# Nanobody replacements against arsenate reductase

The target is arsenate reductase from Pseudomonadota.

Target sequence: MLTIYHNPRCSKSRETLALTEAFAAQHGLELNVVDYQKTPLNRQQLAELHQVLQSEGAVSVTAMVRDNEDEFSALQLSNANDAQLLDALASHPKLLQRPIVRFNQRAAIGRPPELVKAILVAP

Starting nanobody, numbered sequentially along the chain: QVQLVESGGGLVQPGGSLRLSCVASGFTFSSSNVVVVGWFRQAPGKEREGLSLIFPVLDGLTSYSDSVKGRFTISRDNAKNTVYLQMNSLKPEDTAVYYCVAFVVEGTGVAQYWGQGTQVTVSS

Predicted starting complex, target first:
Amino acid sequence: MLTIYHNPRCSKSRETLALTEAFAAQHGLELNVVDYQKTPLNRQQLAELHQVLQSEGAVSVTAMVRDNEDEFSALQLSNANDAQLLDALASHPKLLQRPIVRFNQRAAIGRPPELVKAILVAP
Amino acid sequence: QVQLVESGGGLVQPGGSLRLSCVASGFTFSSSNVVVVGWFRQAPGKEREGLSLIFPVLDGLTSYSDSVKGRFTISRDNAKNTVYLQMNSLKPEDTAVYYCVAFVVEGTGVAQYWGQGTQVTVSS
């Protein structure tokens, strides 16, 4: 299963989408494109995504959070723990860092986009 | 209007070589919005297979499928707006239509441009 959590208004997300589409075409894979602001992840899905993001090494939940959104300051997230951050992501989808690409049990945040090449490995 | 035009296909004996060319018009391969350029093929009755890609946004990183690695080489000449596929040690299994492709960010989406294809036949 190949999935990208995508924001069409973000240039890094569009570049990563093109890379992911090329990989899918190369290997005959279906690509699931998720606009995470319209179809948000729930708390359990975010926790699972965090676990999958750690397949190549430790990744903090803070890496999944956009600290330049108004909600970040309004919810006072600069000192939040992982559980509080995951709760905030579930309640406020705009906070989710993007793009995120998941391939099976591996995932990467495409900032910069080249980070996704480590997980885009032929099955 | 965008076009990709392949050339250099034909009939060749096993063990032989061919060089495919793909010329772009309506855009340039070196443009900053070009994310992927490369070659796919489709044999009769089989799914389309990606062979070799250049990723300009990744500093021109190249990739090859396992079926062609070591035998095929992708390159480009930006001055001629052309991408090449050098195919060596050809096998009957390489018989297919070969397509040039480009994946380009346009507006909020990604456009996929495909050439018409060029036939490569490897046969005694």

Every structure and binding outcome here is computed, not measured.

## Round 1: L61N and V110A

The likely effect of L61N with V110A is that binding gets neither stronger nor weaker. In the binder's CDR2, Leu61 rests against target Lys117, which asparagine only grazes. In CDR3, alanine keeps Val110's contacts with target Leu17 and Ala18 but loses Glu21. Elsewhere, binder Phe103 gains target Ala25, and binder Gly107 loses its backbone hydrogen bond to target Arg14. These changes may be minor or may cancel. The starting design stays.

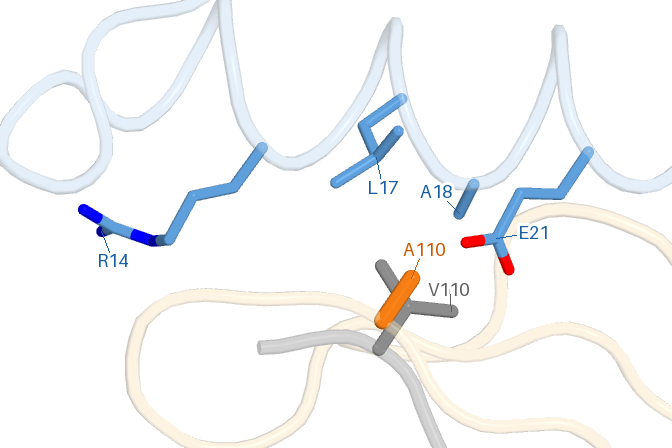
V110A, with the old side chain in gray, the new one in orange, and target Arg14, Leu17, Ala18 and Glu21 in blue. Here and below, any dashes link polar atoms that lie close in one sampled model; the description keeps to bonds found in a majority of the models.

## Round 2: V35M, F55W and G107Q

When V35M, F55W and G107Q enter the best design so far, predicted binding declines sharply. Beforehand, Val35 in CDR1 touches target Ala18 and Leu19, Phe55 in CDR2 also meets Leu19, and the Gly107 backbone bonds to target Arg14. All three replacements add bulk, so crowding is plausible, but the variant cannot be placed reliably on the target. None is kept.

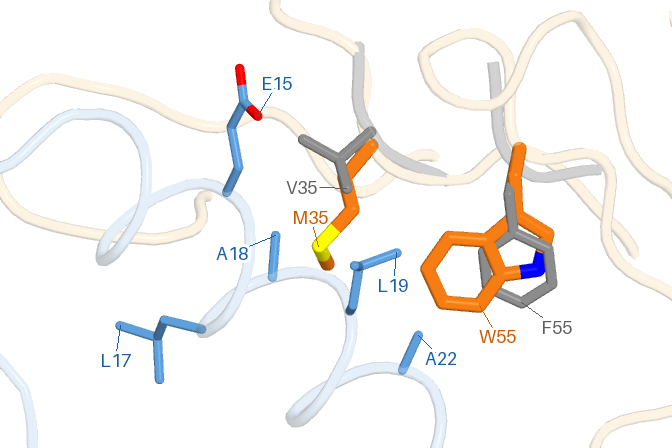
V35M and F55W laid onto the earlier design's pose, near target Glu15, Ala18, Leu19 and Ala22.

## Round 3: L58V

If L58V is applied to the binder, binding is expected to stay flat. Leu58 in CDR2 lies against target Leu19 and Glu114. The shorter valine keeps Glu114 and trades Leu19 for Lys117, apparently an even exchange. Leu58 is retained.

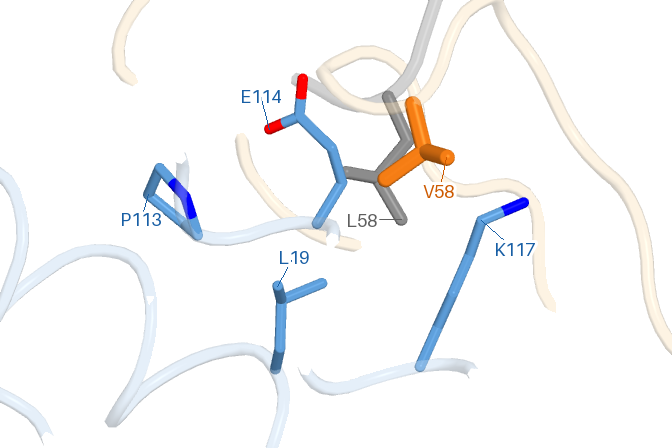
L58V beside target Leu19, Pro113, Glu114 and Lys117.

## Round 4: F103K and V105Y

F103K and V105Y together are predicted to render the binder far less potent at binding the target. In CDR3, Phe103 covers target Glu21 and Ala22, and Val105 sits against target Arg14 and Glu15. The variant has no dependable modelled position. Lysine could in principle pair with Glu21, but it gives up a broad nonpolar face, and tyrosine may be too large for the valine's place. Both are dropped.

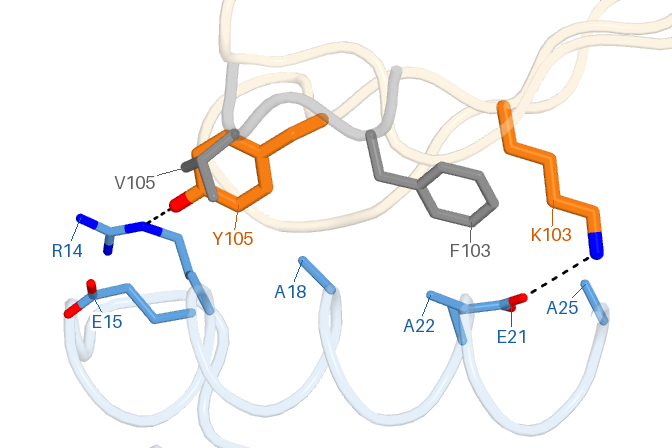
F103K and V105Y with target Arg14, Glu15, Glu21 and Ala22.

## Round 5: F103L

The likely effect of F103L alone is that binding gets weaker. Leucine is still hydrophobic, yet without the ring over target Glu21 and Ala22 the binder's placement becomes uncertain. This suggests that the target helix calls for a large, flat side chain here. Phe103 stays.

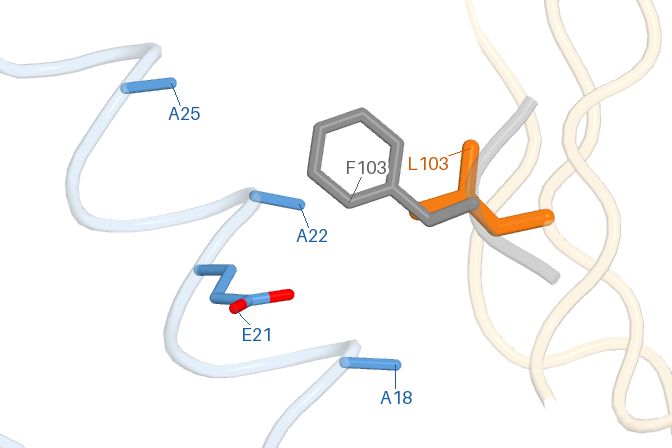
F103L near target Ala18, Glu21, Ala22 and Ala25.

## Round 6: V105W, T108W and V110H

When V105W, T108W and V110H are introduced, modelled binding declines steeply. The original CDR3 residues are compact: Val105 meets target Arg14 and Glu15, Thr108 meets Pro8 in a target loop, and Val110 meets target Leu17, Ala18 and Glu21. Three aromatic side chains may be more than this stretch can hold, though no trustworthy complex emerges to confirm it. The set is discarded.

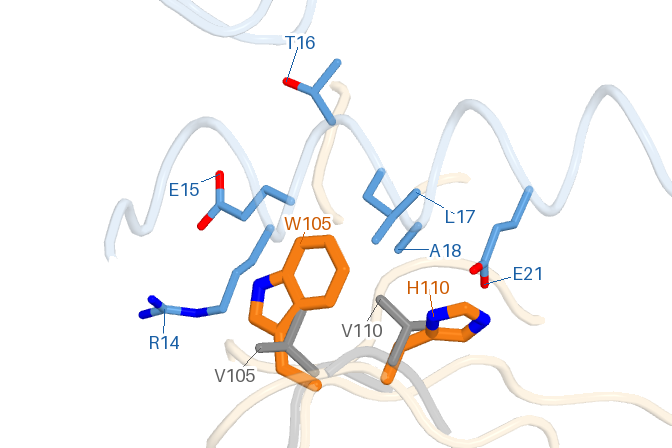
V105W and V110H superimposed on the earlier design's pose, with target Arg14, Glu15, Leu17, Ala18 and Glu21.

## Round 7: G109A

If G109A is applied, binding is expected to go down. This CDR3 position only brushes target Arg14 as either glycine or alanine, so the contacts do not explain the loss. Glycine may permit a loop shape that alanine disfavors. Gly109 remains.

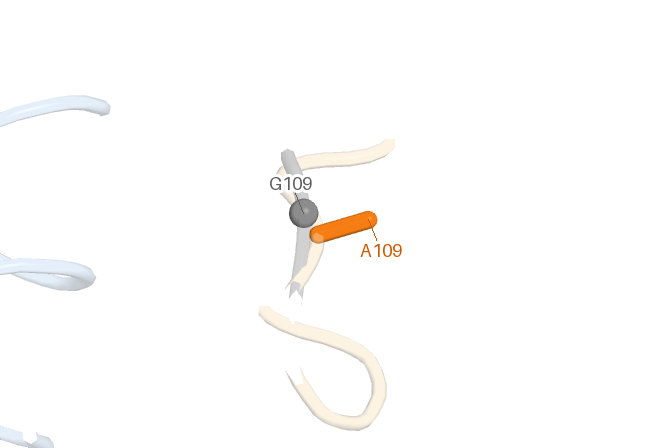
G109A, with no target residue close enough to be drawn.

## Round 8: V35M, L58M and V110L

V35M, L58M and V110L render the nanobody a much weaker binder in the prediction. Originally, Val35 contacts target Ala18 and Leu19, Leu58 contacts target Leu19 and Glu114, and Val110 contacts target Leu17, Ala18 and Glu21. The replacements are nonpolar but longer, which hints at a poor fit in shape. With no reliable bound arrangement the cause stays open, and none carries forward.

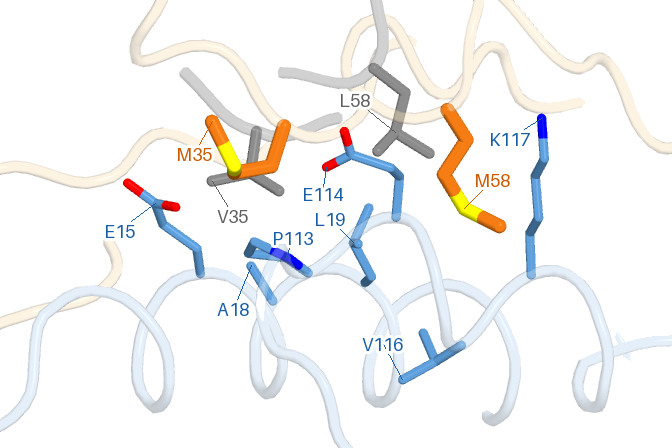
V35M and L58M among target Ala18, Leu19, Glu114 and Lys117.

## Round 9: V35P, F55Y and F103W

The likely effect of V35P, F55Y and F103W is that binding gets stronger. Pro35 keeps target Ala18 and exchanges Leu19 for Glu15. Tyr55 still lies on target Leu19 and now also reaches Lys117, with a hydrogen bond that a phenylalanine side chain cannot make. Trp103 extends the coverage of target Glu21 and Ala22 to Ala25, where the small alanines plausibly leave room for a wide ring.

Binder Leu53 also gains target Ala22, while binder Leu58 loses target Leu19. No single replacement can take the credit, and all three pass into the new best design so far.

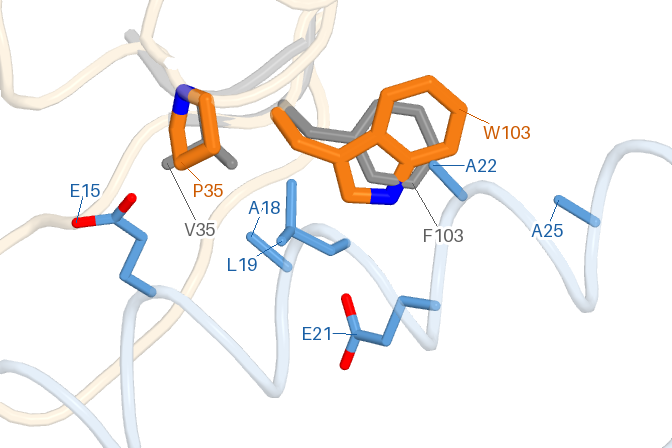
V35P and F103W against target Glu15, Ala18, Leu19, Glu21, Ala22 and Ala25.

## Round 10: V105I

When V105I is introduced into the best design so far, predicted binding improves. In that design Val105 contacts only target Arg14, whereas isoleucine reaches Glu15 as well. One extra carbon probably fills space along the nonpolar stems of these charged residues while preserving valine's branched shape. Ile105 is kept.

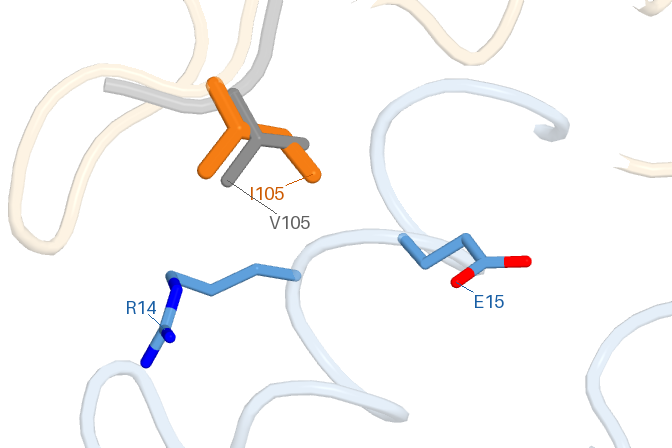
V105I next to target Arg14 and Glu15.

## Round 11: L58Y and Q112Y

If L58Y and Q112Y are applied, computed binding goes down a long way. Tyr58 keeps the leucine's contact with target Glu114, adds Leu19 and forms a hydrogen bond to Glu15. However, binder Pro35 and Val57 both lose that same Glu15. In CDR3, Gln112 skims target Glu21, while Tyr112 makes no lasting contact. The new bond may come at the expense of neighboring packing, though either tyrosine could be responsible. Neither is kept.

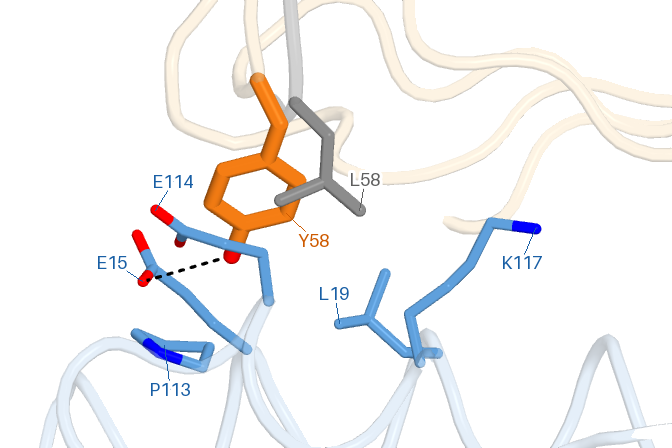
L58Y with target Glu15, Leu19, Glu114 and Lys117.

## Round 12: V57S, W103V and I105S

V57S, W103V and I105S are predicted to render the binder far less potent. Val57 in CDR2 leans on target Glu15, Trp103 spans target Glu21, Ala22 and Ala25, and Ile105 meets target Arg14 and Glu15. Shrinking all three presumably removes too much nonpolar surface, and the variant finds no convincing position. It is set aside.

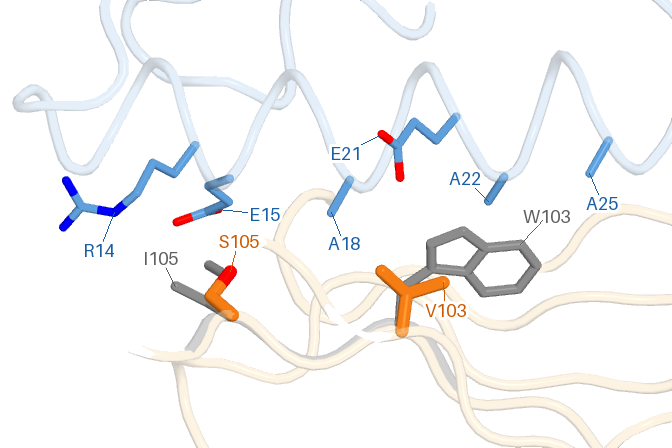
W103V and I105S laid onto the earlier design's pose, near target Arg14, Glu15, Glu21, Ala22 and Ala25.

## Round 13: L53N and V57K

The likely effect of L53N with V57K is that binding gets much weaker. In CDR2, Leu53 nestles against target Ala22 and Gln26, and Val57 against target Glu15. Lysine might seem a natural partner for that glutamate, but the modelled complex is too uncertain to show any pairing. Lost hydrophobic packing is a reasonable explanation. Leu53 and Val57 stay.

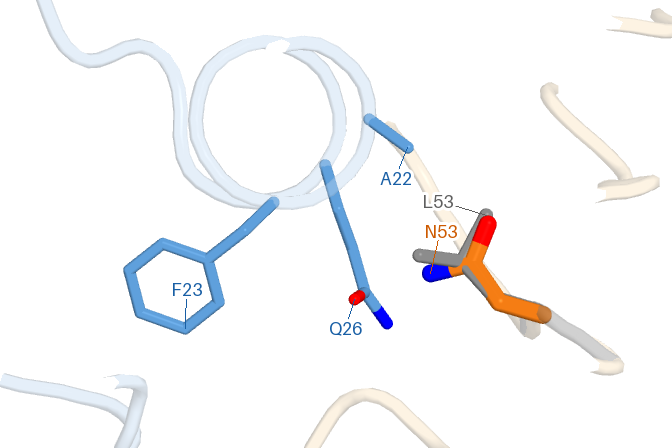
L53N overlaid on the earlier design's pose, beside target Ala22, Phe23 and Gln26.

## Round 14: V57Y, L58R and W103L

When V57Y, L58R and W103L are introduced, predicted binding declines greatly. They replace the valine on target Glu15, the leucine on target Glu114 and the tryptophan across target Glu21, Ala22 and Ala25. The new contacts cannot be assigned with confidence. Leucine at 103 also fares poorly in round 5, so losing the ring may contribute, as may the added bulk in CDR2. None is adopted.

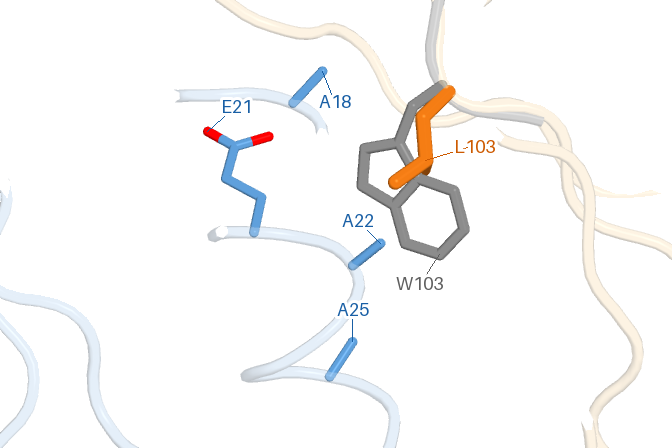
W103L placed on the earlier design's pose, with target Ala18, Glu21, Ala22 and Ala25.

## Round 15: V57A and I105V

If V57A and I105V are applied, binding is expected to go down. Both shortened side chains withdraw from target Glu15: Ala57 hardly reaches it, and Val105 retains only target Arg14. Because I105V undoes the gain of round 10, any separate cost of V57A is unclear. Val57 and Ile105 remain.

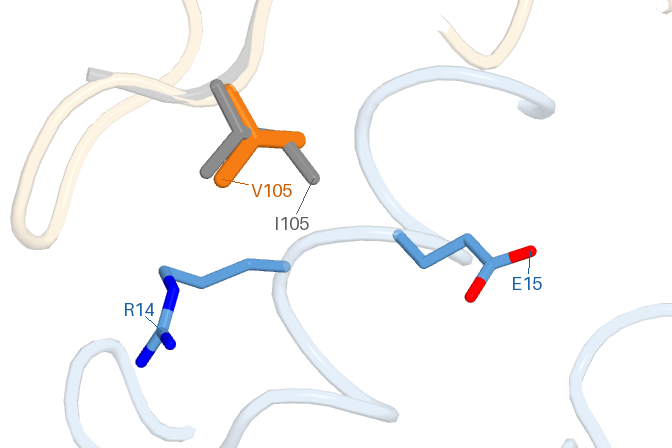
I105V beside target Arg14 and Glu15.

## Round 16: S32D and L61E

S32D and L61E are predicted to render the binder more potent at binding the target. Leu61 by now makes only glancing contact with target Lys117, whereas the negatively charged Glu61 forms a salt bridge with it. Binder Trp103 also gains target Ala18. Position 32 in CDR1 has no stable target contact as serine or aspartate, so the salt bridge is the likelier cause, although it is not tested alone. Both replacements carry forward.

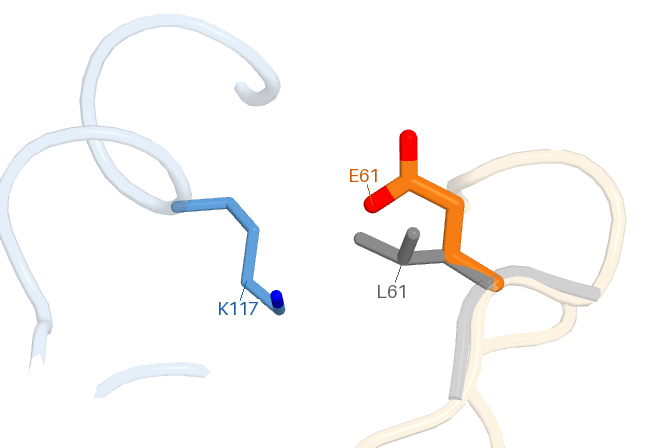
L61E with target Lys117.

## Round 17: T108Y and V110W

The likely effect of T108Y with V110W is that binding gets far weaker. Tyr108 keeps the threonine's contact with target Pro8 and adds Arg9. Trp110 keeps target Leu17 but trades the valine's contact with Ala18 for Glu21. These contacts do not readily explain so large a loss, though bulky rings may stop CDR3 from seating closely. Both are dropped.

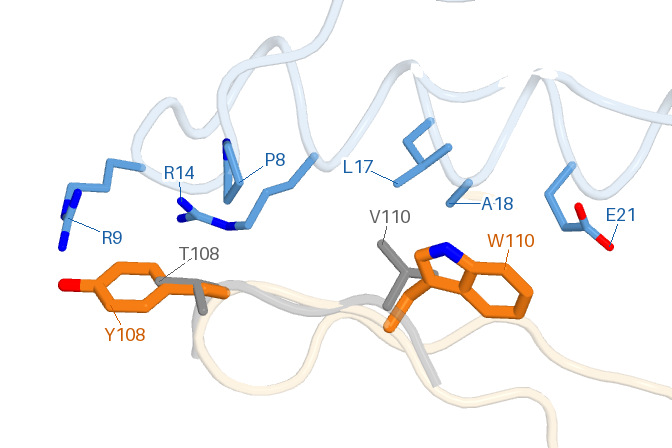
T108Y and V110W near target Pro8, Arg9, Leu17, Ala18 and Glu21.

## The resulting design

The best design overall comes from round 16. It carries S32D, V35P, F55Y, L61E, F103W and V105I, and its predicted binding is far better than that of the start.

Final sequence: QVQLVESGGGLVQPGGSLRLSCVASGFTFSSDNVPVVGWFRQAPGKEREGLSLIYPVLDGETSYSDSVKGRFTISRDNAKNTVYLQMNSLKPEDTAVYYCVAWVIEGTGVAQYWGQGTQVTVSS

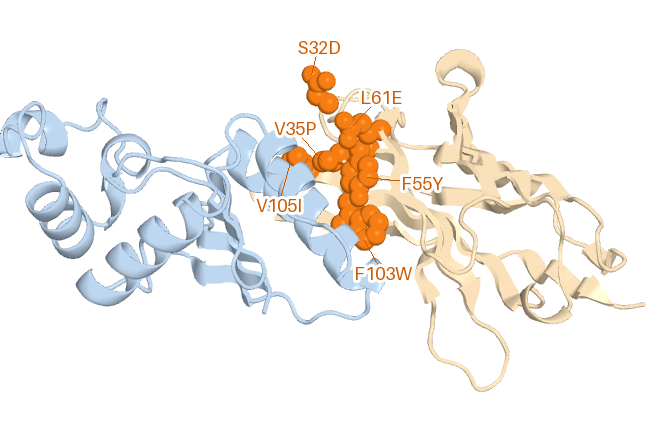
The whole final complex, with the target in pale blue, the binder in pale orange and the side chains that differ from the start as orange spheres.

## What this target wants from a binder

The predictions favor close, mostly nonpolar coverage of the target's helical stretch from Arg14 to Gln26. A broad aromatic residue suits binder position 103, where tryptophan lies over target Ala18, Glu21, Ala22 and Ala25 and hydrogen-bonds to Glu21. Isoleucine suits position 105, against target Arg14 and Glu15, and is the only gain traced to a single replacement.

Hydrophobic binder residues cover the rest of this stretch: Pro35 on target Ala18, Val36 on Leu19 and Ala22, framework Phe40 on Ala25 and Gln26, Leu53 on Ala22 and Gln26, Val57 on Glu15, and Val110 on Leu17 and Ala18.

Around target Lys117, the favored design uses Glu61 for a salt bridge, with Tyr55 and Leu58 packed alongside. The Tyr55 hydrogen bond of round 9 is absent from the final model. In CDR3, the predictions favor keeping small residues: Gly107, whose backbone bonds to target Arg14, Thr108 against target Pro8, and Gly109.

They disfavor removing the ring at 103 or putting alanine at 109. Combinations that add bulk at 107, 108 or 110, put aromatics at 58 or 105, or make 53 or 57 polar also fare poorly, although the individual costs remain unseparated.